Substitutions in a nanobody against a ubiquitin-like domain-containing protein

The target was a ubiquitin-like domain-containing protein from Archelosauria.

Target sequence: MDTLRRSLSRWKRYHIKVHLADEDLMMPLTVKPRDTVMDLRAYLVREGVTSWKKTFYYNSRQLEEHETLKEANIQNGSVLLLVSNKR

Starting nanobody, numbered sequentially along the chain: ELQLVESGGGLVQAGGSLTVSCAASGDISWYGRMGWSRQAPGKERELVAEINFAGRAKYADTVKGRFTISRDNAKNTLYLQMNSLKPEDTAMYYCAARPPSVDSYEYNHWGQGTQVTVSG

Here is the predicted structure of the unmutated complex.
Amino acid sequence: MDTLRRSLSRWKRYHIKVHLADEDLMMPLTVKPRDTVMDLRAYLVREGVTSWKKTFYYNSRQLEEHETLKEANIQNGSVLLLVSNKR
Amino acid sequence: ELQLVESGGGLVQAGGSLTVSCAASGDISWYGRMGWSRQAPGKERELVAEINFAGRAKYADTVKGRFTISRDNAKNTLYLQMNSLKPEDTAMYYCAARPPSVDSYEYNHWGQGTQVTVSG
């Protein structure tokens, strides 16, 4: 249990950055591989640094709200882009 | 393993002003929210001010208009400017930080406190 727990703890948290493109601001964020894009958005909105109208990108791909960070191949050190939608 | 050390407390007369400081051992730009809490003898700890990553501050009603929180990320320091002090502001003042983590809702880094005593 200790070895597995430490292994899971080591993989449970990534240190990433979110580039808030509209504000030209680089926000650090600690996340877990099983967090969804929606979870990230909700946190940033709750902390008052963004709104529900912006889109997340990683490696030039638009992220879907329900996908996990693991599914998106986001890793420790990744930089996500958050930018206003354009209709 | 962020460490927080408060300073600047002391004895001040009612109506006076005092600034308390919180020096951090690490880069506070990694913390999405920081704040000041206080605890008077026999009372529960009370959050009096907090400031987020974007610089937006919130205050308890009991100090609004009298206290100002600010953070200087370049100096790794959090400040609380206290004006128009009252005897009921007497308390141990604690600096606190909450990491920018999706599942974090509680302050989990605390300083040792600095005593503010308002005589009156």

All structures and outcomes below were computed, and none was measured in an experiment.

The first variant combined Arg33Lys in CDR1 with Phe53Tyr in CDR2. Arg33 had formed a salt bridge with target Glu47, and Phe53 had lain along the target strand from Leu25 to Pro28. With both adopted, the nanobody was predicted to bind about as before, and the starting design stayed. Lys33 kept the salt bridge, suggesting that either cation could serve, while Tyr53 traded contact with target Leu25 for a hydrogen bond to the Met26 backbone.

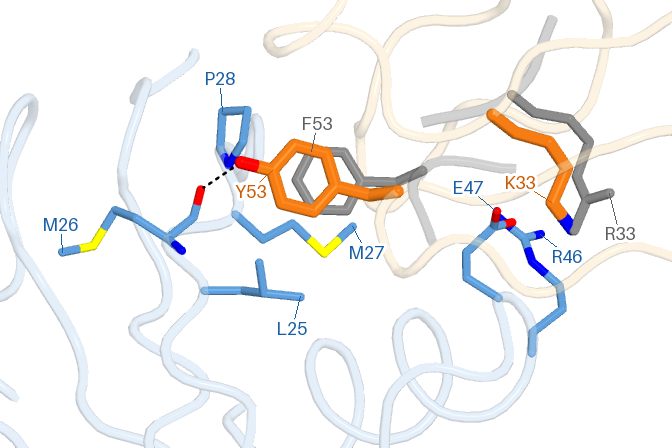
Phe53Tyr and Arg33Lys, with old side chains in gray, new ones in orange, and target residues including Met26 and Glu47 in blue. In every panel, a dashed line is a polar contact in that particular model; the text follows the consensus of the predictions, so the two can differ.

Trp30Phe and Tyr105Phe changed a CDR1 ring resting against target His15 and Pro28, and a CDR3 ring that lay against and hydrogen-bonded to target Arg46. The prediction placed the pair level with the starting design, and it was set aside. Phe30 only grazed Pro28, and Phe105 stayed against Arg46 without the bond, so the lost contacts appeared dispensable here.

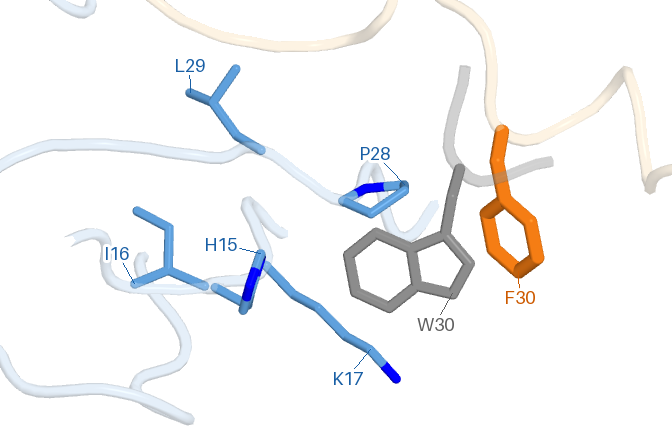
Trp30Phe with target His15, Pro28 and Leu29.

Pro99Trp enlarged a CDR3 residue that had scarcely reached target Tyr43. With it installed, the nanobody was expected to be an equivalent binder, and proline stayed. Trp99 met target His15 while binder Trp30 lost that contact and CDR2 gave up others, so gains and losses may have cancelled.

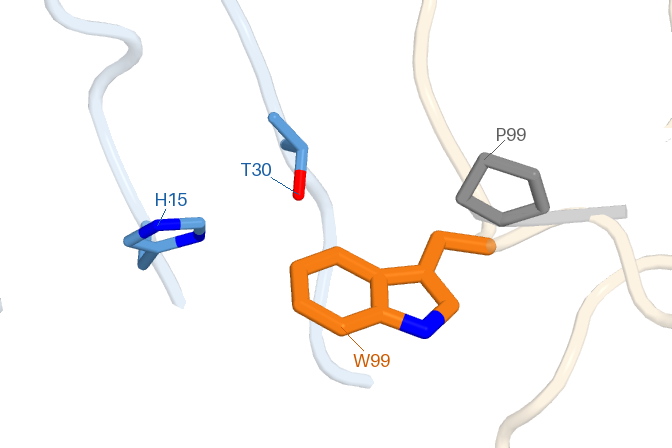
Pro99Trp with target His15 and Thr30.

Gly32Ser in CDR1 came with Pro100Ala in CDR3. Gly32 had brushed target Glu47, while Pro100 had rested on target Pro28 and Leu29 and shared a backbone hydrogen bond with Thr30. This variant was a better predicted binder and became the best design so far. Ser32 hydrogen-bonded to target Tyr43, and Ala100 kept Leu29 and the Thr30 bond. Binder Trp30 also reached target Leu29, and Phe53 shifted from target Pro28 to Val49. The new hydroxyl or a less constrained loop could have helped, but neither was tested alone.

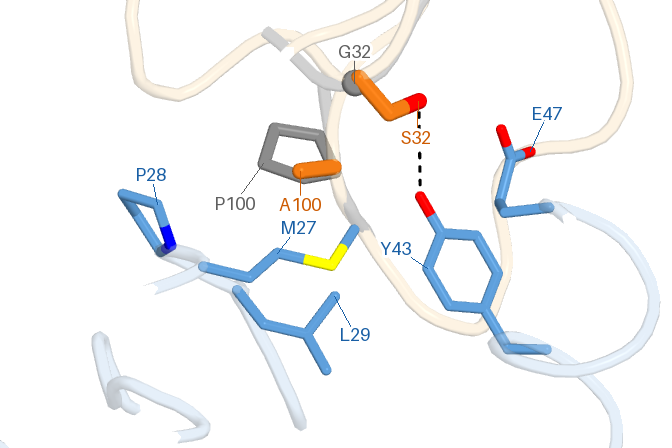
Pro100Ala and Gly32Ser with target Pro28, Leu29, Tyr43 and Glu47.

Phe53Tyr was next paired with Ser104Asp in CDR3. Phe53 had sat among target Leu20, Met27 and Val49, and Ser104 had made a backbone hydrogen bond with target Arg46. The computed result was a loss in affinity, and the pair was dropped. Tyr53 kept the same neighbours, while Asp104 found no stable partner. A hydroxyl among nonpolar side chains or an unpaired charge may have been costly.

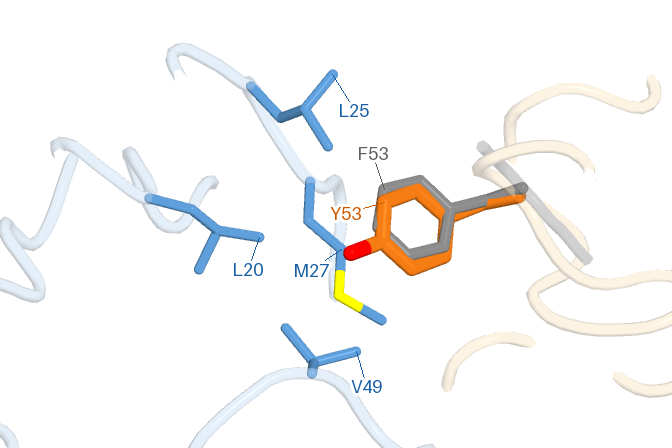
Phe53Tyr with target Leu20, Met27 and Val49.

Arg98Tyr and Ser101Leu, both in CDR3, replaced a salt-bridge partner of target Glu47 and a residue with a backbone hydrogen bond to target Tyr43. Once they were made, the nanobody was predicted to bind more loosely, and neither was kept. It could not be placed reliably on the target, so its contacts were unknown. Removing the positive charge facing Glu47 was one plausible cause.

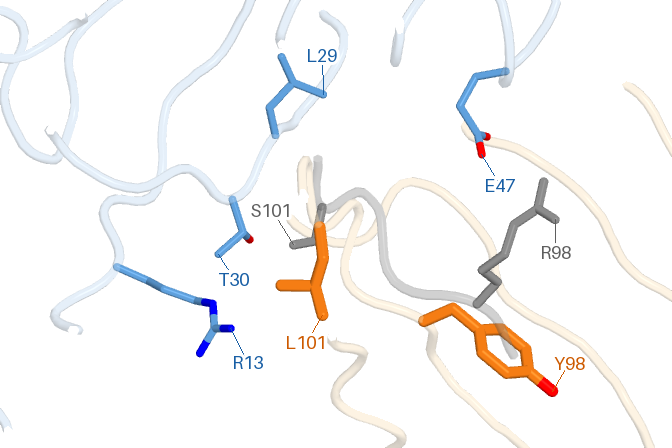
Ser101Leu and Arg98Tyr with target Arg13, Thr30 and Glu47.

Ser29Leu and Tyr105Thr altered a CDR1 serine at the edge of target Pro28 and the ring lying against target Arg46. Modelling put the variant level with the best design so far, which remained unchanged. Leu29 settled against Pro28, whereas the short Thr105 hardly reached Arg46. Better packing at one site may have offset poorer packing at the other.

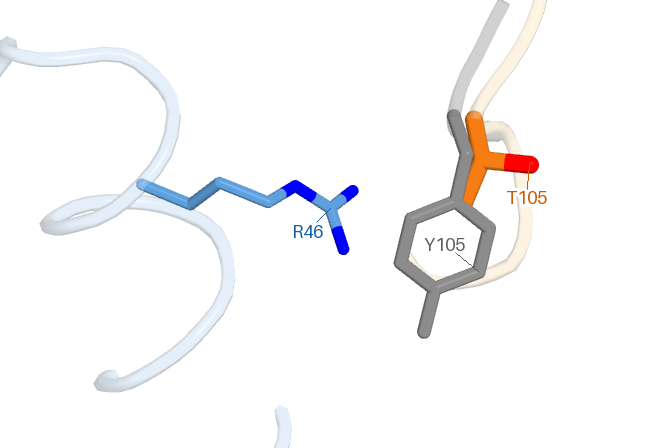
Tyr105Thr with target Arg46.

Ala100Met and Ser104Gln lengthened two CDR3 side chains. Ala100 had touched target Leu29 and bonded to the Thr30 backbone, and Ser104 had held its backbone bond with target Arg46. With these installed, the nanobody was expected to be an inferior binder, and both were discarded. Met100 added target Met27 and Tyr43, while Gln104 only skimmed Tyr43. Binder Ser32 and Val102 both lost their contacts with that tyrosine, suggesting that the extra bulk displaced useful interactions.

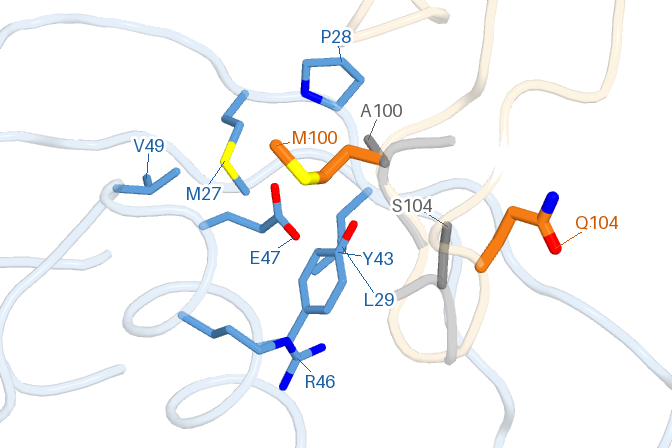
Ala100Met and Ser104Gln with target Met27, Leu29, Tyr43 and Arg46.

Trp30Val and Ser101Asn followed. Trp30 had covered target His15, Pro28 and Leu29, and Ser101 had made its backbone bond with target Tyr43. The variant was a worse predicted binder than the best design so far and was dropped. Val30 retained only Pro28, Asn101 hydrogen-bonded to target Thr30, and Ser104 lost its bond with target Arg46. Valine probably could not replace the broad face of the indole, although asparagine may have shared the blame.

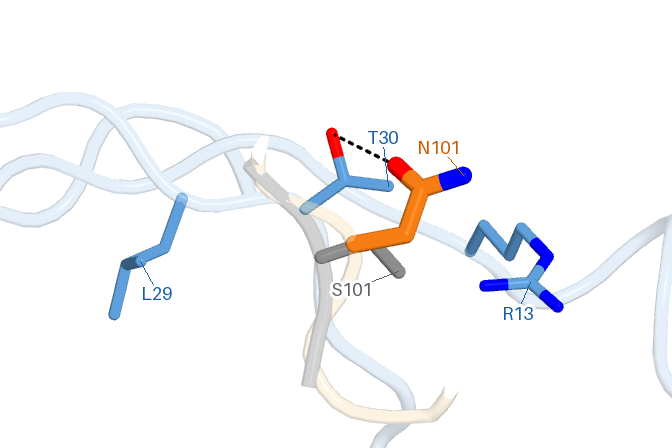
Ser101Asn with target Arg13, Leu29 and Thr30.

Phe53Ile and Ser101Tyr changed the ring among target Leu20, Met27 and Val49 and the same serine beside target Tyr43. The calculation gave a loss in affinity, so neither was carried forward. Ile53 touched only Met27, while Tyr101 lay against target Arg13 and Thr30. Reduced coverage of the hydrophobic patch or a bulky ring at binder position 101 could have accounted for the loss.

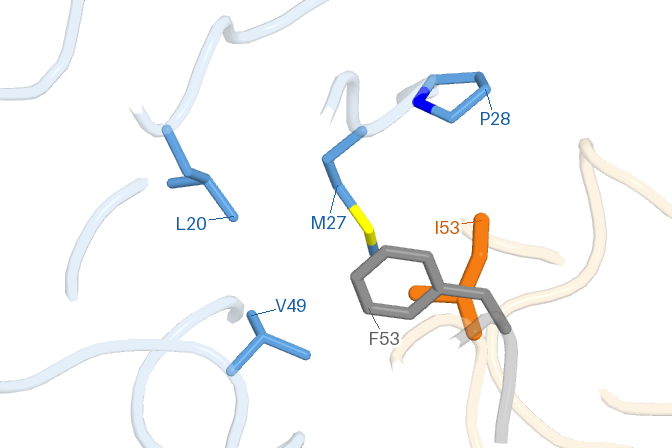
Phe53Ile with target Leu20, Met27 and Val49.

Ser29Ile was tried alone, at the serine that had only brushed target Pro28. With this substitution, the nanobody was predicted to bind more tightly, and it became the best design so far. Ile29 also made only marginal contact with Pro28, and binder Val102 lost its backbone bond with target Thr30. The gain belonged to this substitution, but the contacts did not explain it.

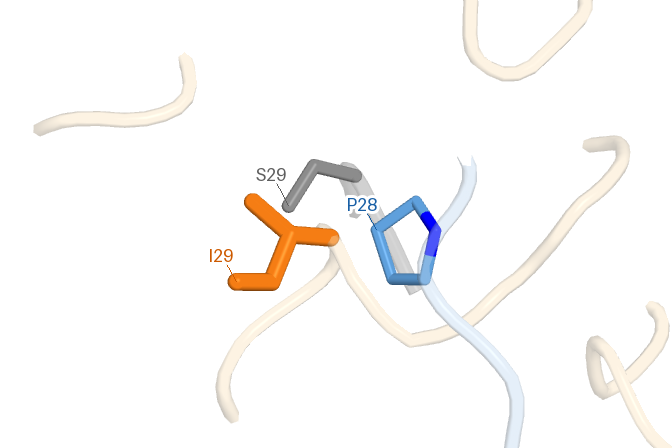
Ser29Ile with target Pro28.

Val102Ile and Asp103Ser changed adjacent CDR3 residues. Val102 had rested against target Leu40 and Tyr43 with a backbone bond to Arg46, and Asp103 had formed salt bridges with target Arg13 and Lys32. The prediction placed the variant below the best design so far, and it was set aside. Ile102 extended its packing to target Val31 and Asp35, but Ser103 had no lasting contact. Losing the charge pairing probably outweighed any benefit from the larger side chain.

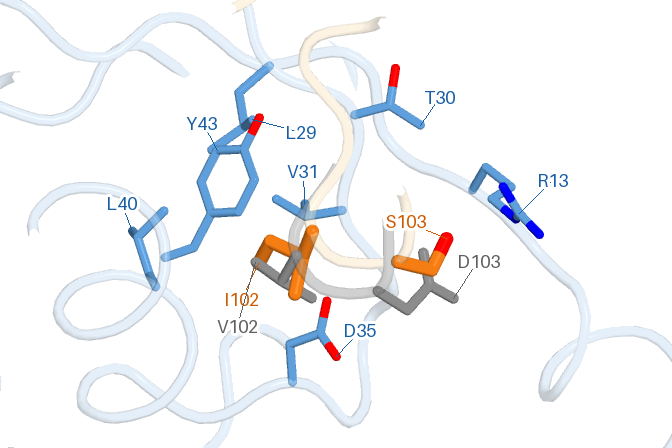
Val102Ile and Asp103Ser with target Arg13, Val31, Asp35, Leu40 and Tyr43.

Val102Ile was then combined with Ser101Asp. In the current model, Ser101 had touched target Thr30, with Val102 against target Leu40 and Tyr43. With both installed, the nanobody was expected to be a superior binder, and it became the best design so far. Asp101 stayed against Thr30. Ile102 restored the backbone bond to Thr30 and fitted among target Val31, Asp35, Asp39 and Tyr43, while CDR1 and CDR2 also gained contacts. Fuller packing between the target's strand and helix, an acid near its Arg13, or both may have helped, this time with binder Asp103 intact.

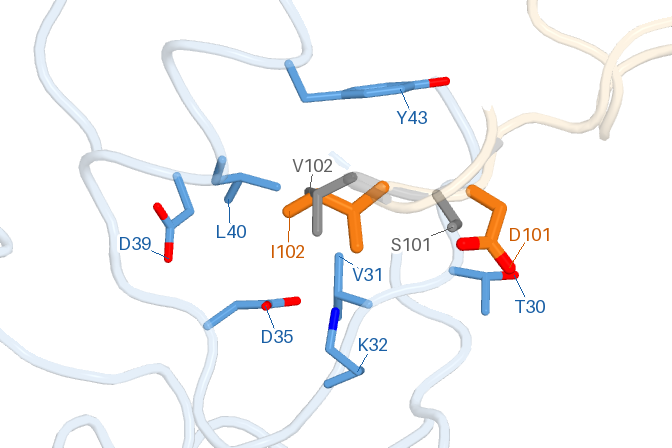
Val102Ile and Ser101Asp with target Thr30, Val31, Asp35, Asp39 and Tyr43.

Ala54Leu enlarged a CDR2 residue that had lightly touched target Leu25. The variant was predicted to be about as good a binder as the best design so far, and alanine stayed. Leu54 reached target Glu23 and Val49, and binder Phe53 gained target Leu25. These added contacts brought no evident benefit, for reasons the model left unclear.

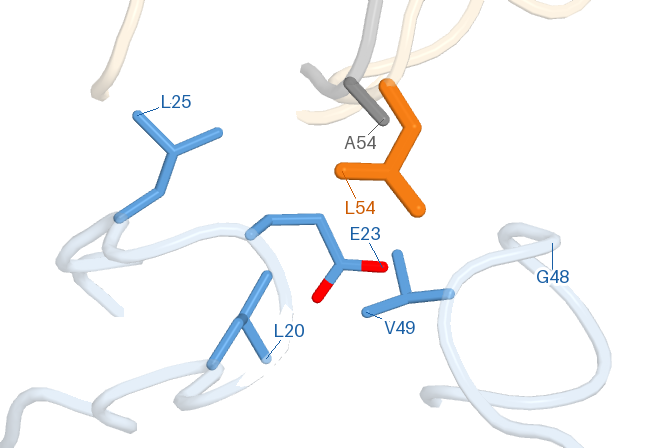
Ala54Leu with target Glu23, Leu25 and Val49.

Pro99Gly and Ala100Thr replaced the proline at the fringe of target Tyr43 and the alanine against target Leu29 and Thr30. The computed outcome was a large loss in affinity, and both were rejected. Gly99 remained marginal, while Thr100 added target Pro28 and another hydrogen bond to Thr30. However, binder Ile29 and Trp30 lost packing against target Pro28 and Leu29, respectively. Glycine may have loosened CDR3, or the branched threonine may have crowded CDR1 away from the strand.

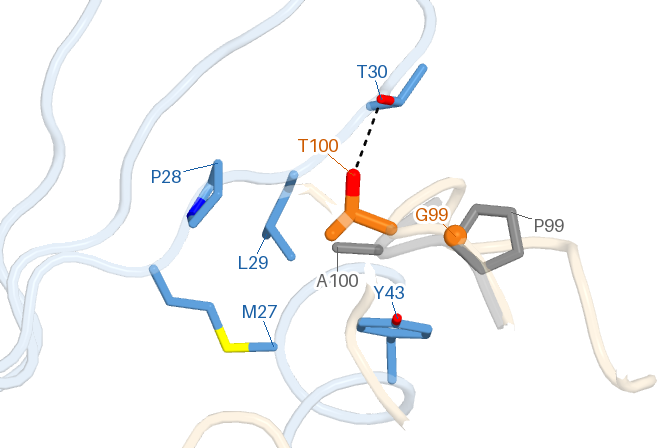
Ala100Thr and Pro99Gly with target Pro28, Leu29, Thr30 and Tyr43.

Arg98Lys and Ser104Val changed the arginine paired with target Glu47 and the serine with a backbone bond to target Arg46. Once they were adopted, the nanobody was predicted to bind more tightly, making this the best design so far. Lys98 kept the salt bridge and added a hydrogen bond to target Tyr43. Val104 only grazed Tyr43, and binder Ala54 gained target Val49. Lysine's ability to serve both partners was a plausible reason, though it was not isolated. The Arg46 bond was evidently not essential.

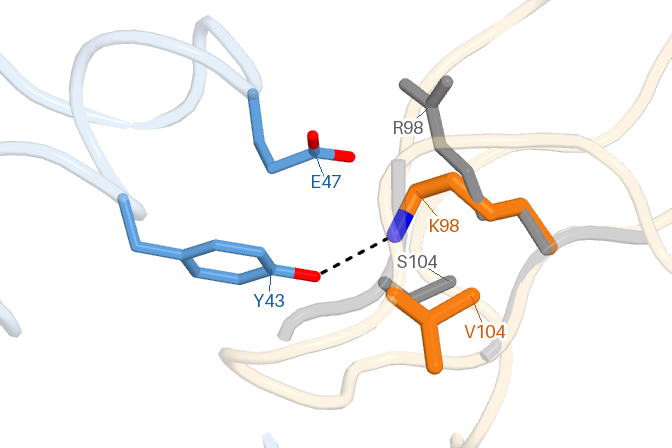
Arg98Lys and Ser104Val with target Tyr43 and Glu47.

Ile102Arg came with Asp103Tyr. Ile102 had nestled among target Val31, Asp35, Asp39, Leu40 and Tyr43, and Asp103 had bridged target Arg13 and Lys32. Modelling placed the variant far below the best design so far, and it was discarded. Arg102 gained a salt bridge with Asp39 but lost Val31 and Leu40. Tyr103 lay against Lys32 and hydrogen-bonded to Asp35, with the original salt bridges gone. The new polar contacts apparently could not repay the lost hydrophobic packing and charge pairing.

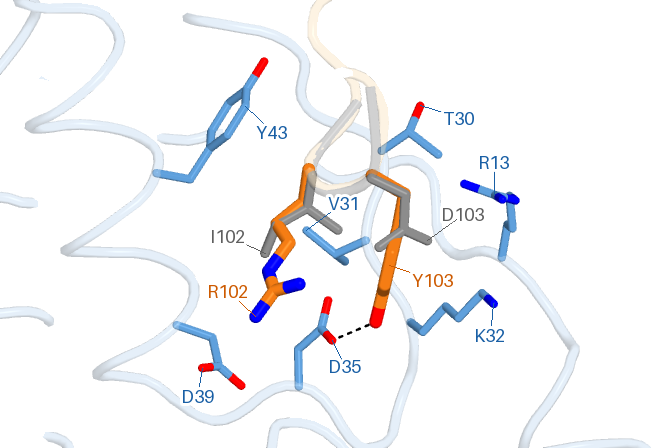
Ile102Arg and Asp103Tyr with target Arg13, Val31, Lys32, Asp35 and Asp39.

Asp101Phe removed an aspartate that by now had a salt bridge with target Arg13, contact with Thr30 and a backbone bond to Tyr43. With phenylalanine installed, the nanobody was expected to be a far inferior binder, and aspartate stayed. Phe101 lay against Arg13 and Thr30 without either polar interaction, and binder Ser32, Asn52 and Phe53 also lost contacts. This single substitution suggested that a small acid suited the site much better than a ring, perhaps also by helping to seat the other loops.

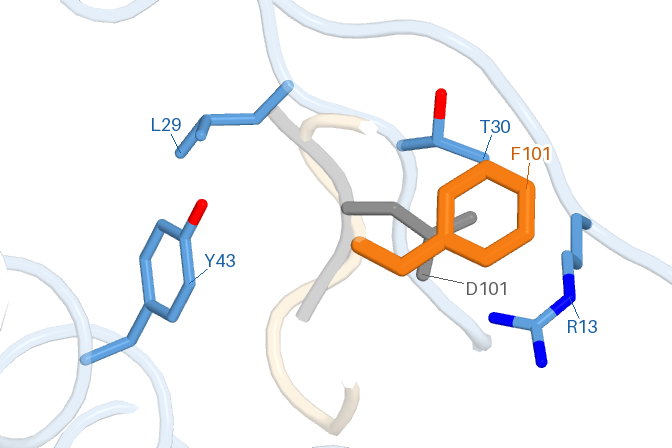
Asp101Phe with target Arg13, Thr30 and Tyr43.

The best design overall carried Ser29Ile, Gly32Ser, Arg98Lys, Pro100Ala, Ser101Asp, Val102Ile and Ser104Val. It was predicted to bind far better than the starting nanobody, and its interface was modelled with confidence.

Final sequence: ELQLVESGGGLVQAGGSLTVSCAASGDIIWYSRMGWSRQAPGKERELVAEINFAGRAKYADTVKGRFTISRDNAKNTLYLQMNSLKPEDTAMYYCAAKPADIDVYEYNHWGQGTQVTVSG

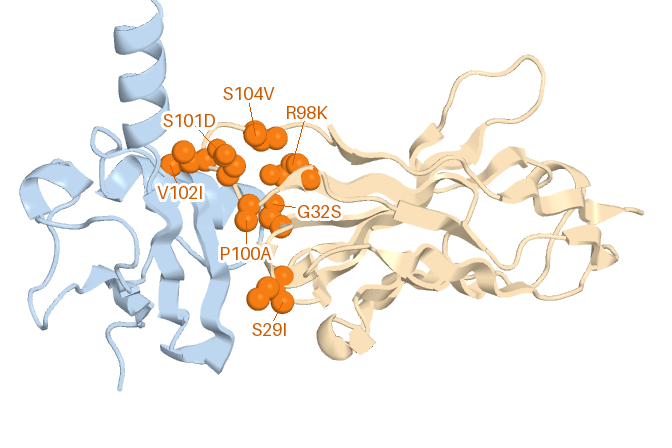
The final complex, with the target in pale blue, the binder in pale orange and side chains that differ from the start as orange spheres.

The predictions favored a binder whose CDR3 paired its backbone with target Thr30 and matched the surrounding charges. Aspartates at binder positions 101 and 103 faced the target's basic Arg13 and Lys32, while cations at 33 and 98 met target Glu47. Binder Ser32 and Lys98 supplied hydrogen bonds to target Tyr43. The preferred packing came from a small alanine at 100, an isoleucine at 102 between strand and helix, and aromatic rings at 30 and 53 over target His15 and Met26 to Pro28. Isoleucine at 29 also helped, for less clear reasons.

The predictions disfavored a phenylalanine in place of binder Asp101. They also went against variants that removed the charge at 98 or 103, put arginine at 102, replaced the rings at 30 or 53 with aliphatic side chains, or placed methionine or threonine at 100, the latter alongside glycine at 99. Those warnings came from paired substitutions, so each was less certain on its own.